The target is a bacterial protein annotated as containing the N-terminal domain of a type I restriction enzyme R protein, and the sequence here may be just one domain of it.

Target sequence: MDFKSPLSNLSEVLLQIQESANLYRETLRKNESATRAVLIDPILRALGWDTANTNMVEVEKTMDSVRADYALYDSNAIPRIIVEAKALGTNLQQKKLIMSLVTYAFSFGLSDVFLTDGMIWQHFDNF

Starting binder, a 70-residue miniprotein: MIRVRILTLPGKDGKRAVVVAEKDDDDDDEDEEEIMSKFFKALLPPDMSEEEIEELKESVKKMMEEIKKQ

Predicted complex (target, then binder):
């Protein structure tokens, strides 16, 4: 059995999640947790983030009064990336939602925040 | 802000994954490949080797180029 890097199967993973989104769209539109499990986690894993490894990926990370859906850590156990998830099909361009991401960035001391519904990913930096 | 969309289009050998990137305030002459490269570089684990990053760039470039070959 060949051992592949996570990146060697990215296109396959993207095809798989697209089929899942088509088959289960109404469920995923109503359920952020399902969207995370079915669409978002497979993308993170394909990019090299082992979502079962709590040293790399922490879910529901709280800092003071702010909670992030995902915190992604470097090899020194320092959080570098915050990912905020929404149910499939959520309007990711709402001003109120985007302003809350500024709060995440300041609360966690980070400059890179991602907002996603699994099919659309938005990267915010330089707040 | 960079926005990446994941799509599926028909191809010669069946369905294929396609990725599209755009950037807000893109009045400058930035091309889509550079925007996409910035996006993935910000989301990849920091210990990823340069070889792995190059593999990603090639895989992503193929998914971008299929849009242009309608």
């Amino acid at each position: 059995m060949d051992f592949k890097s996570p990146l060697s199967n990215l296109s396959e993973v993207l095809l798989q999640i697209q089929e899942s989104a088509n088959l289960y769209r109404e469920t995923l539109r109503k359920n952020e947790s399902a969207t995370r499990a079915v669409l978002i986690d497979p993308i993170l894993r394909a990019l090299g983030w082992d979502t079962a490894n709590t040293n790399m990926v922490e879910v529901e990370k709280t800092m003071d009064s702010v909670r992030a859906d995902y915190a992604l850590y470097d090899s020194n156990a320092i959080p570098r990336i915050i990912v905020e998830a929404k149910a499939l099909g959520t309007n990711l361009q709402q001003k109120k939602l985007i302003m809350s991401l500024v709060t995440y960035a300041f609360s966690f001391g980070l400059s890179d925040v991602f907002l996603t519904d699994g099919m659309i990913w938005q990267h915010f930096d330089n707040f | 802000m960079i926005r990446v969309r994941i799509l599926t289009l028909p191809g010669k050998d069946g369905k294929r994954a396609v990725v599209v990137a755009e950037k807000d305030d893109d009045d400058d002459d930035e091309d889509e490949e550079e925007i996409m490269s910035k996006f993935f570089k910000a989301l990849l684990p920091p210990d990823m080797s340069e070889e792995e990053i190059e593999e990603l760039k090639e895989s992503v470039k193929k998914m971008m180029e299929e849009i242009k070959k309608q």

The site has two parts. The binder's first strand pairs with the target's backbone from Met119 to His123, while its helices and their connecting loop cover a largely hydrophobic surface that includes the target's Leu7, Leu10, Leu14, Leu47, Phe114 and Trp121.

All structures and changes in binding here come from computation, not measurement. Each trial mutates the running best, and its mutations are kept only if they bring a predicted gain. They come in pairs, so the effect of either alone is usually uncertain.

## Trial 1: positions 4 and 8

Mutating the binder's valine 4 to isoleucine and threonine 8 to alanine gives a predicted loss. Ile4 keeps the backbone hydrogen bond to the target's Trp121. Ala8 rests against the target's Gln18, which threonine only grazed, but the binder's Ile6 stops packing there. This exchange does not clearly explain the result.

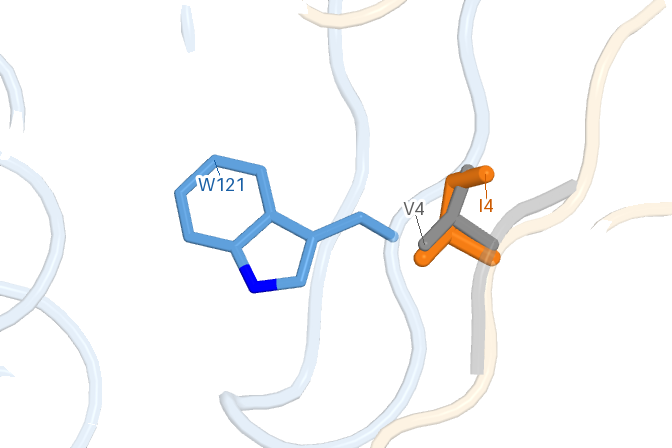
Valine 4 to isoleucine beside the target's Trp121, with the old side chain gray, the new one orange and the target blue. Dashes in these pictures mark polar contacts in a single prediction; only those that persist from model to model count as bonds in the text.

## Trial 2: positions 2 and 10

Isoleucine 2 to threonine and proline 10 to leucine bring a predicted gain, making this the running best. The binder settles differently: position 2 trades a backbone bond with the target's His123 for contact with Phe124, and the binder's Arg3 gains a backbone bond and a salt bridge to the target's Asp125. Leu10 hydrogen-bonds through its backbone to the target's Gln18, where proline had no steady contact. The strand seems to pair in a new register, perhaps helped by removing proline's backbone constraint.

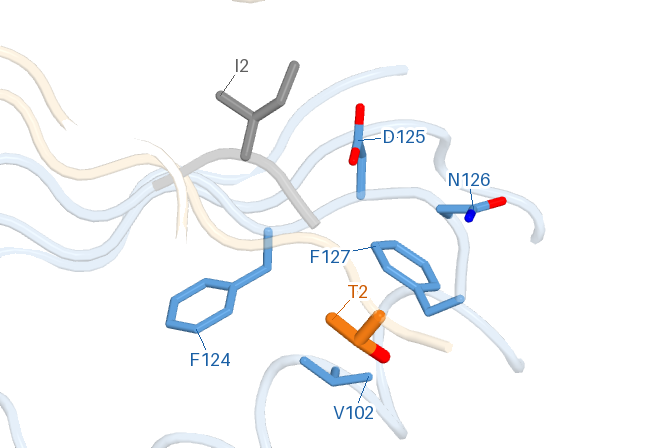
Isoleucine 2 to threonine near the target's Phe124 and Asp125, with the old binder overlaid on the new pose.

## Trial 3: positions 9 and 17

With leucine 9 to valine and alanine 17 to methionine, the result is a predicted loss. Val9 retains the backbone bond and side-chain contact with the target's Met119, but touches Gln18 in place of Leu14. Met17 spreads over the target's Ser11, Leu14 and Leu15, without alanine's backbone bond to Gln18. Its added packing apparently cannot repay what is given up.

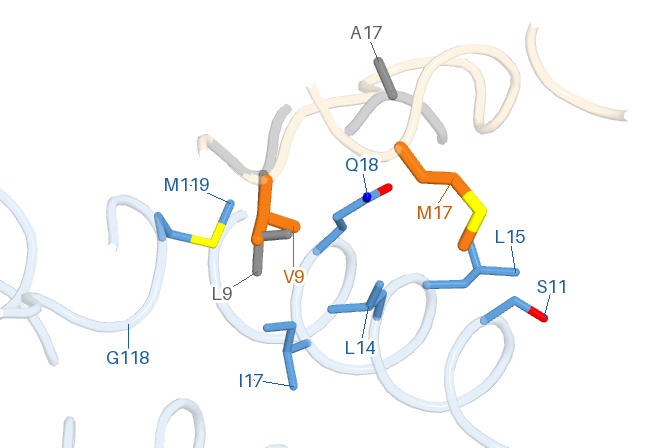
Leucine 9 to valine and alanine 17 to methionine, with target residues including Leu14, Gln18 and Met119.

## Trial 4: positions 6 and 7

Changing isoleucine 6 to valine and leucine 7 to phenylalanine causes a large predicted loss. Val6 gains contact with the target's Gln122. Phe7 preserves the backbone bond to the target's Trp121 but loses leucine's packing against it, and the binder's Arg5 loses a hydrogen bond to His123. A rigid ring may fit this strand position poorly.

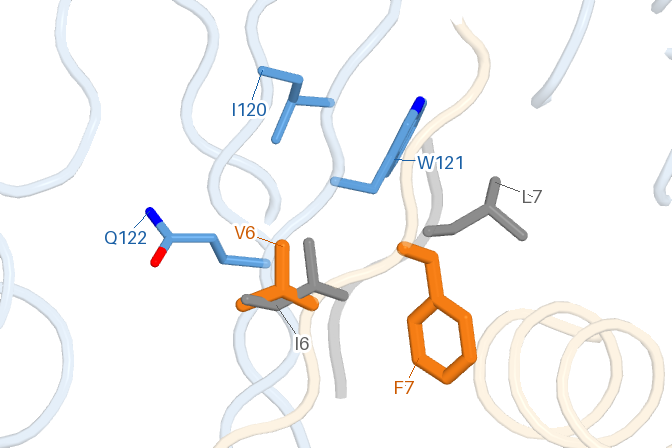
Leucine 7 to phenylalanine and isoleucine 6 to valine beside the target's Ile120, Trp121 and Gln122.

## Trial 5: positions 37 and 47

Serine 37 to valine and aspartate 47 to glutamate yield a predicted gain, and both join the running best. Neither residue at 37 steadily touches the target. Glu47 keeps aspartate's hydrogen bond to the target's Ser75 and adds one to its backbone, despite approaching the like-charged Asp74. The longer reach may help, as may new contacts from the binder's Leu44 to the target's Leu7 and from its Ser59 and Met63 to the target's Leu10.

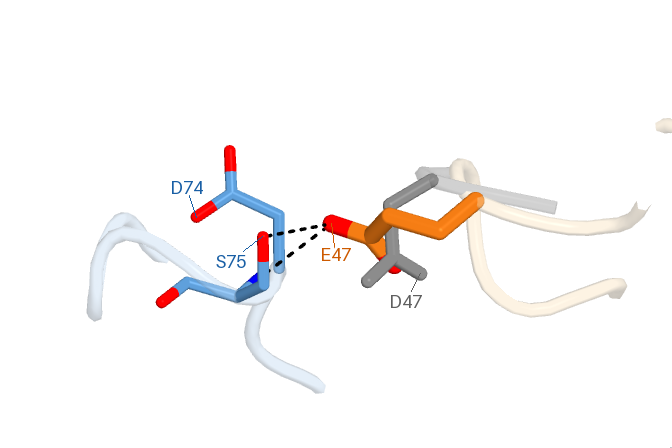
Aspartate 47 to glutamate beside the target's Asp74 and Ser75.

## Trial 6: positions 3 and 39

Arginine 3 to methionine with phenylalanine 39 to alanine produces a large predicted loss. Met3 keeps the backbone bond to the target's Asp125 but, being uncharged, cannot form the salt bridge. Phe39 lay against the target's Phe114, Trp121 and His123, whereas alanine only brushes Phe114. Losing either the charge pair or the aromatic packing could be responsible.

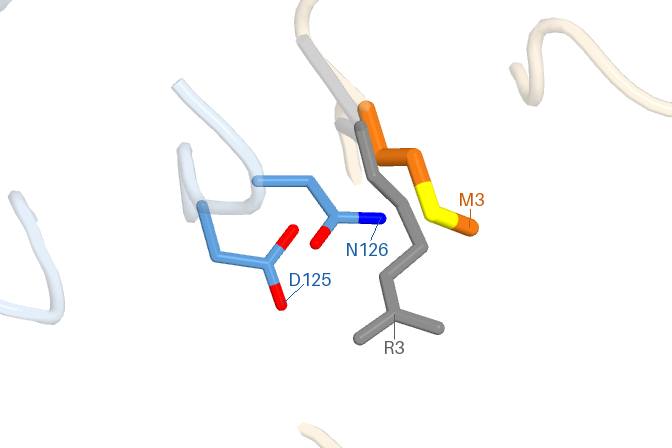
Arginine 3 to methionine beside the target's Asp125 and Asn126.

## Trial 7: positions 9 and 40

Leucine 9 to tyrosine and phenylalanine 40 to tyrosine also give a large predicted loss. Leu9 touched the target's Leu14 and Met119 and made backbone bonds to Gln18 and Met119; tyrosine holds none of these. Tyr40 moves from the target's Leu47 to its Leu7 and Leu10. The binder repositions and loses its backbone bond to Asp125, possibly because a bulky ring cannot occupy leucine's niche.

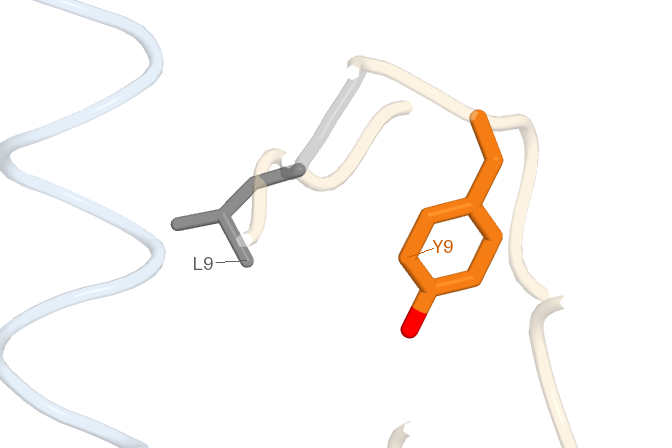
Leucine 9 to tyrosine, with the old binder overlaid on the new pose and no target residue near enough to draw.

## Trial 8: positions 39 and 40

Combining phenylalanine 39 to alanine with phenylalanine 40 to tyrosine leads to a large predicted loss. The complex is too uncertain for new contacts to be read. The original rings covered the target's Phe114, Trp121, His123 and Leu47, so removing one and adding a polar hydroxyl to the other plausibly undermines the helix's hydrophobic footing.

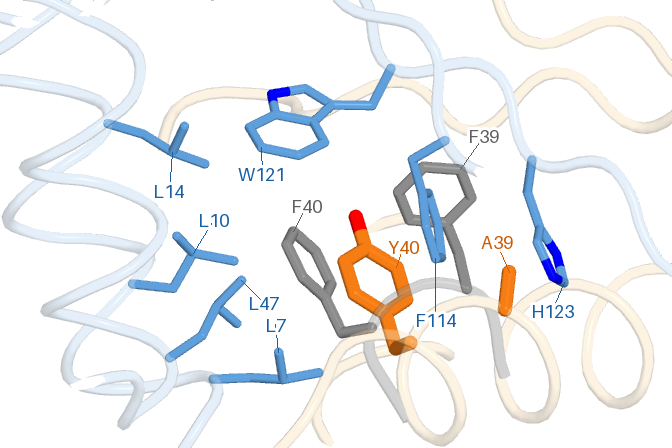
Phenylalanine 39 to alanine and phenylalanine 40 to tyrosine, with target residues including Leu47, Phe114 and Trp121.

## Trial 9: positions 4 and 8

Valine 4 to isoleucine and threonine 8 to alanine, repeated on the present running best, now carry a large predicted loss. Val4 sat against the target's Phe124, while isoleucine only skims Ile120, Trp121 and His123. Ala8 again meets the target's Gln18, but the binder's Leu9 loses its backbone bond there and its contact with Leu14. Even conservative substitutions seem able to unsettle this strand.

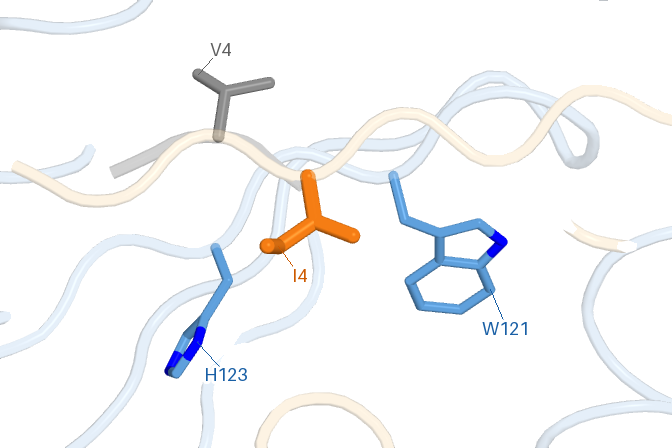
Valine 4 to isoleucine near the target's Trp121 and His123, with the old binder overlaid on the new pose.

## Trial 10: positions 9 and 44

For leucine 9 to arginine and leucine 44 to isoleucine, the predicted loss is large. Arg9 keeps no steady contact, consistent with a long, charged side chain being ill suited to the target's Leu14 and Met119. Ile44 still touches the target's Leu47 but no longer its Leu7. The binder moves, releasing contacts with Phe124 and Asp125.

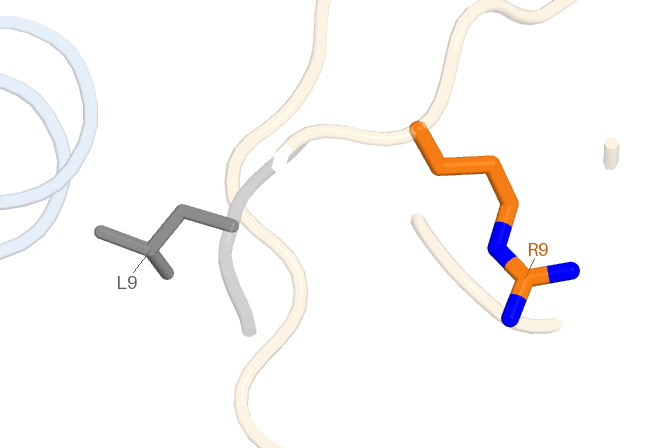
Leucine 9 to arginine, with the old binder overlaid on the new pose and no target residue within drawing range.

## Trial 11: positions 9 and 44

Leucine 9 to tyrosine, this time with leucine 44 to methionine, again gives a large predicted loss. Met44 preserves both contacts, with the target's Leu7 and Leu47, whereas Tyr9 disengages. The strand slips, and the binder's Thr2 bonds to the target's His123, as position 2 did at the start. Position 9 is the likelier cause.

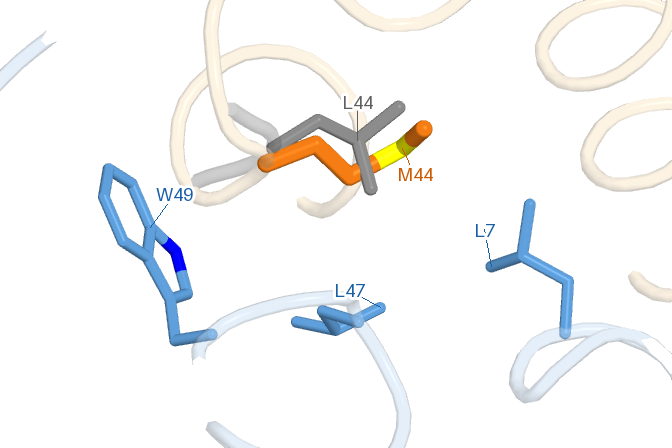
Leucine 44 to methionine among the target's Leu7, Leu47 and Trp49.

## Trial 12: positions 3 and 39

A predicted loss follows arginine 3 to glycine and phenylalanine 39 to methionine. Gly3 exchanges all of arginine's interactions with the target's Asp125 for a backbone bond to Gln122. Met39 still reaches the target's Phe114, Trp121 and His123. That retained hydrophobic cover may be why the setback is smaller than in the trials with alanine at 39, though the accompanying mutations differ.

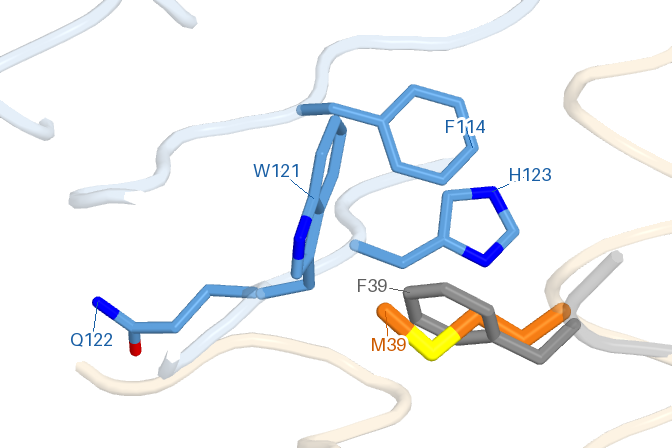
Phenylalanine 39 to methionine beside the target's Phe114, Trp121, Gln122 and His123.

## Trial 13: positions 5 and 9

Arginine 5 to aspartate and leucine 9 to serine incur a large predicted loss. Asp5 touches the target's Ile120 instead of pairing with the His123 backbone, and Ser9 makes no lasting contact. Serine is probably too small and polar to replace leucine against the target's Leu14 and Met119, while the charge reversal at 5 may be unfavorable near Asp125.

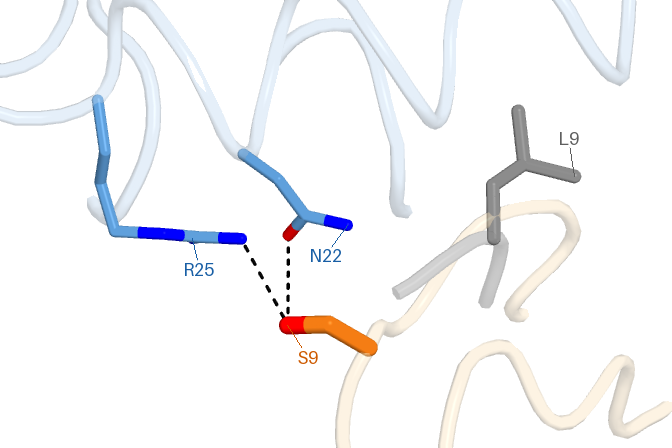
Leucine 9 to serine near the target's Asn22 and Arg25, with the old binder overlaid on the new pose.

## Trial 14: positions 10 and 52

Mutating leucine 10 to lysine and glutamate 52 to aspartate results in a large predicted loss. The binder's Leu10 lay against the target's Asn22 and Met119, and lysine holds neither. The shorter Asp52 only grazes the target's Ser5, which glutamate contacted. The strand again slips from Asp125, suggesting that a hydrophobic residue at 10 helps hold its register.

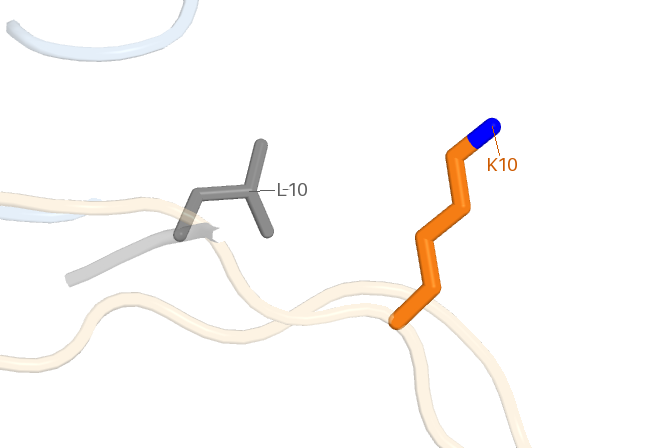
Leucine 10 to lysine, with the old binder overlaid on the new pose and no target residue close enough to show.

## Trial 15: positions 2 and 10

Threonine 2 to isoleucine and leucine 10 to proline, which undo trial 2, give a large predicted loss. Pro10 leaves the target's Asn22 and Met119. Ile2 returns from the target's Phe124 to the His123 backbone, and the binder's Arg3 and Arg5 lose their backbone bonds. This supports the value of the Thr2 and Leu10 pair without separating their contributions.

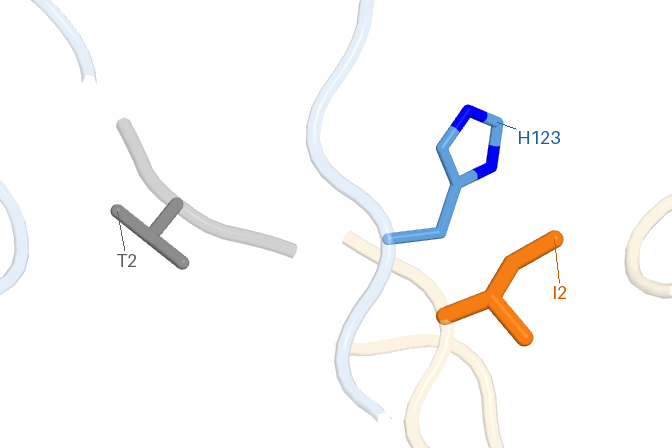
Threonine 2 to isoleucine beside the target's His123, with the old binder overlaid on the new pose.

## Trial 16: positions 39 and 48

From phenylalanine 39 to tyrosine and methionine 48 to phenylalanine comes a large predicted loss. Tyr39 gains a hydrogen bond to the target's Trp121 backbone but gives up Phe114. Phe48 keeps contact with the target's Leu7 and adds Gly48. The contacts do not readily explain so large a drop, although burying a hydroxyl among aromatic rings may be costly.

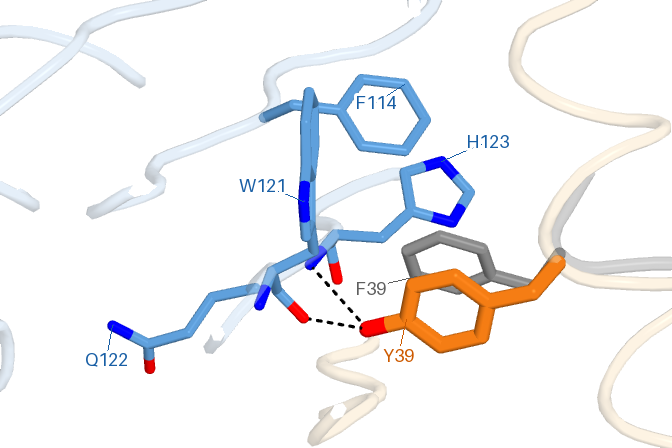
Phenylalanine 39 to tyrosine beside the target's Phe114, Trp121, Gln122 and His123.

## Trial 17: positions 7 and 44

Leucine 7 to glycine together with leucine 44 to methionine shows a large predicted loss. Gly7 loses the backbone bond to the target's Trp121, and Met44 retains the target's Leu47 but not its Leu7. The binder shifts away from its pairing with Asp125. Glycine's flexibility makes it a poor strand former, which could loosen the whole edge.

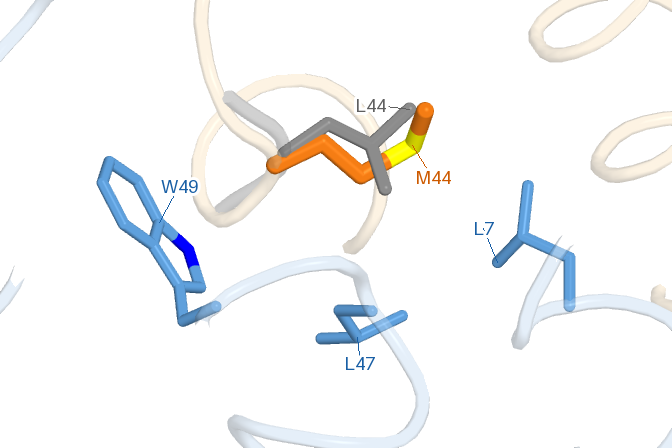
Leucine 44 to methionine near the target's Leu7, Leu47 and Trp49.

## Trial 18: positions 3 and 46

With arginine 3 to isoleucine and proline 46 to arginine, there is a large predicted loss. Ile3 forfeits the salt bridge and backbone bond to the target's Asp125. Arg46 leaves the target's Asp74, which proline touched, and merely brushes Arg80 despite the chance of a charge pair with the aspartate. The binder reorients, and its Leu9 and Leu10 stop packing against the target's Met119.

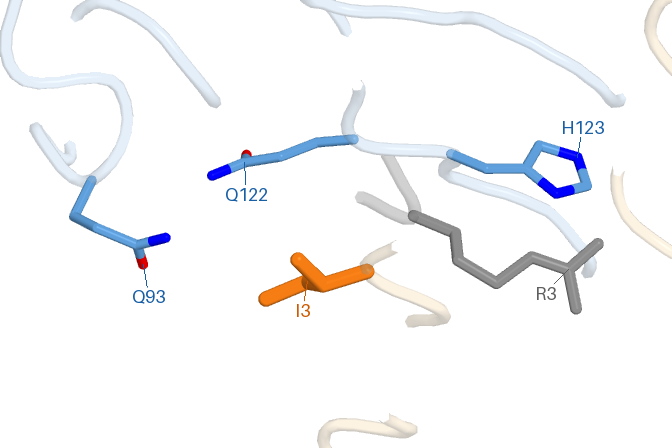
Arginine 3 to isoleucine near the target's Gln93, Gln122 and His123, with the old binder overlaid on the new pose.

## What this target wants from a binder

The best design overall comes from trial 5 and carries Thr2, Leu10, Val37 and Glu47. It shows a large predicted gain over the start, with a confidently modelled interface.

Final binder: MTRVRILTLLGKDGKRAVVVAEKDDDDDDEDEEEIMVKFFKALLPPEMSEEEIEELKESVKKMMEEIKKQ

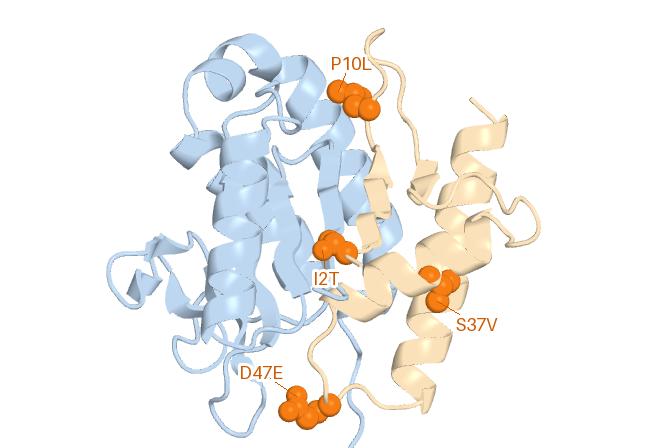
The final complex, with the target pale blue, the binder pale orange and side chains that differ from the start as orange spheres.

The predictions favor a binder strand whose positions 3, 5, 7 and 9 pair with the backbone of the target's Asp125, His123, Trp121 and Met119. At one end, they favor arginine at 3 for the salt bridge, with Thr2 and Val4 against the target's Phe124. At the other, they favor leucines at 9 and 10 around the target's Met119.

Beyond the strand, the preferred binder has phenylalanine at 39 against the target's aromatic cluster, and hydrophobic Phe40 and Leu44 over the target's Leu47. Its Leu43 and Met63 also cover hydrophobic surface, though neither is varied here. Glutamate at 47 suits hydrogen bonding to the target's Ser75.

With the caution that every mutation has a partner, the predictions argue against removing the charge at 3, placing glycine or phenylalanine at 7, putting polar or aromatic residues at 9, using proline or lysine at 10, and shrinking or hydroxylating the ring at 39. New contacts elsewhere do not appear to compensate when the strand loses its register.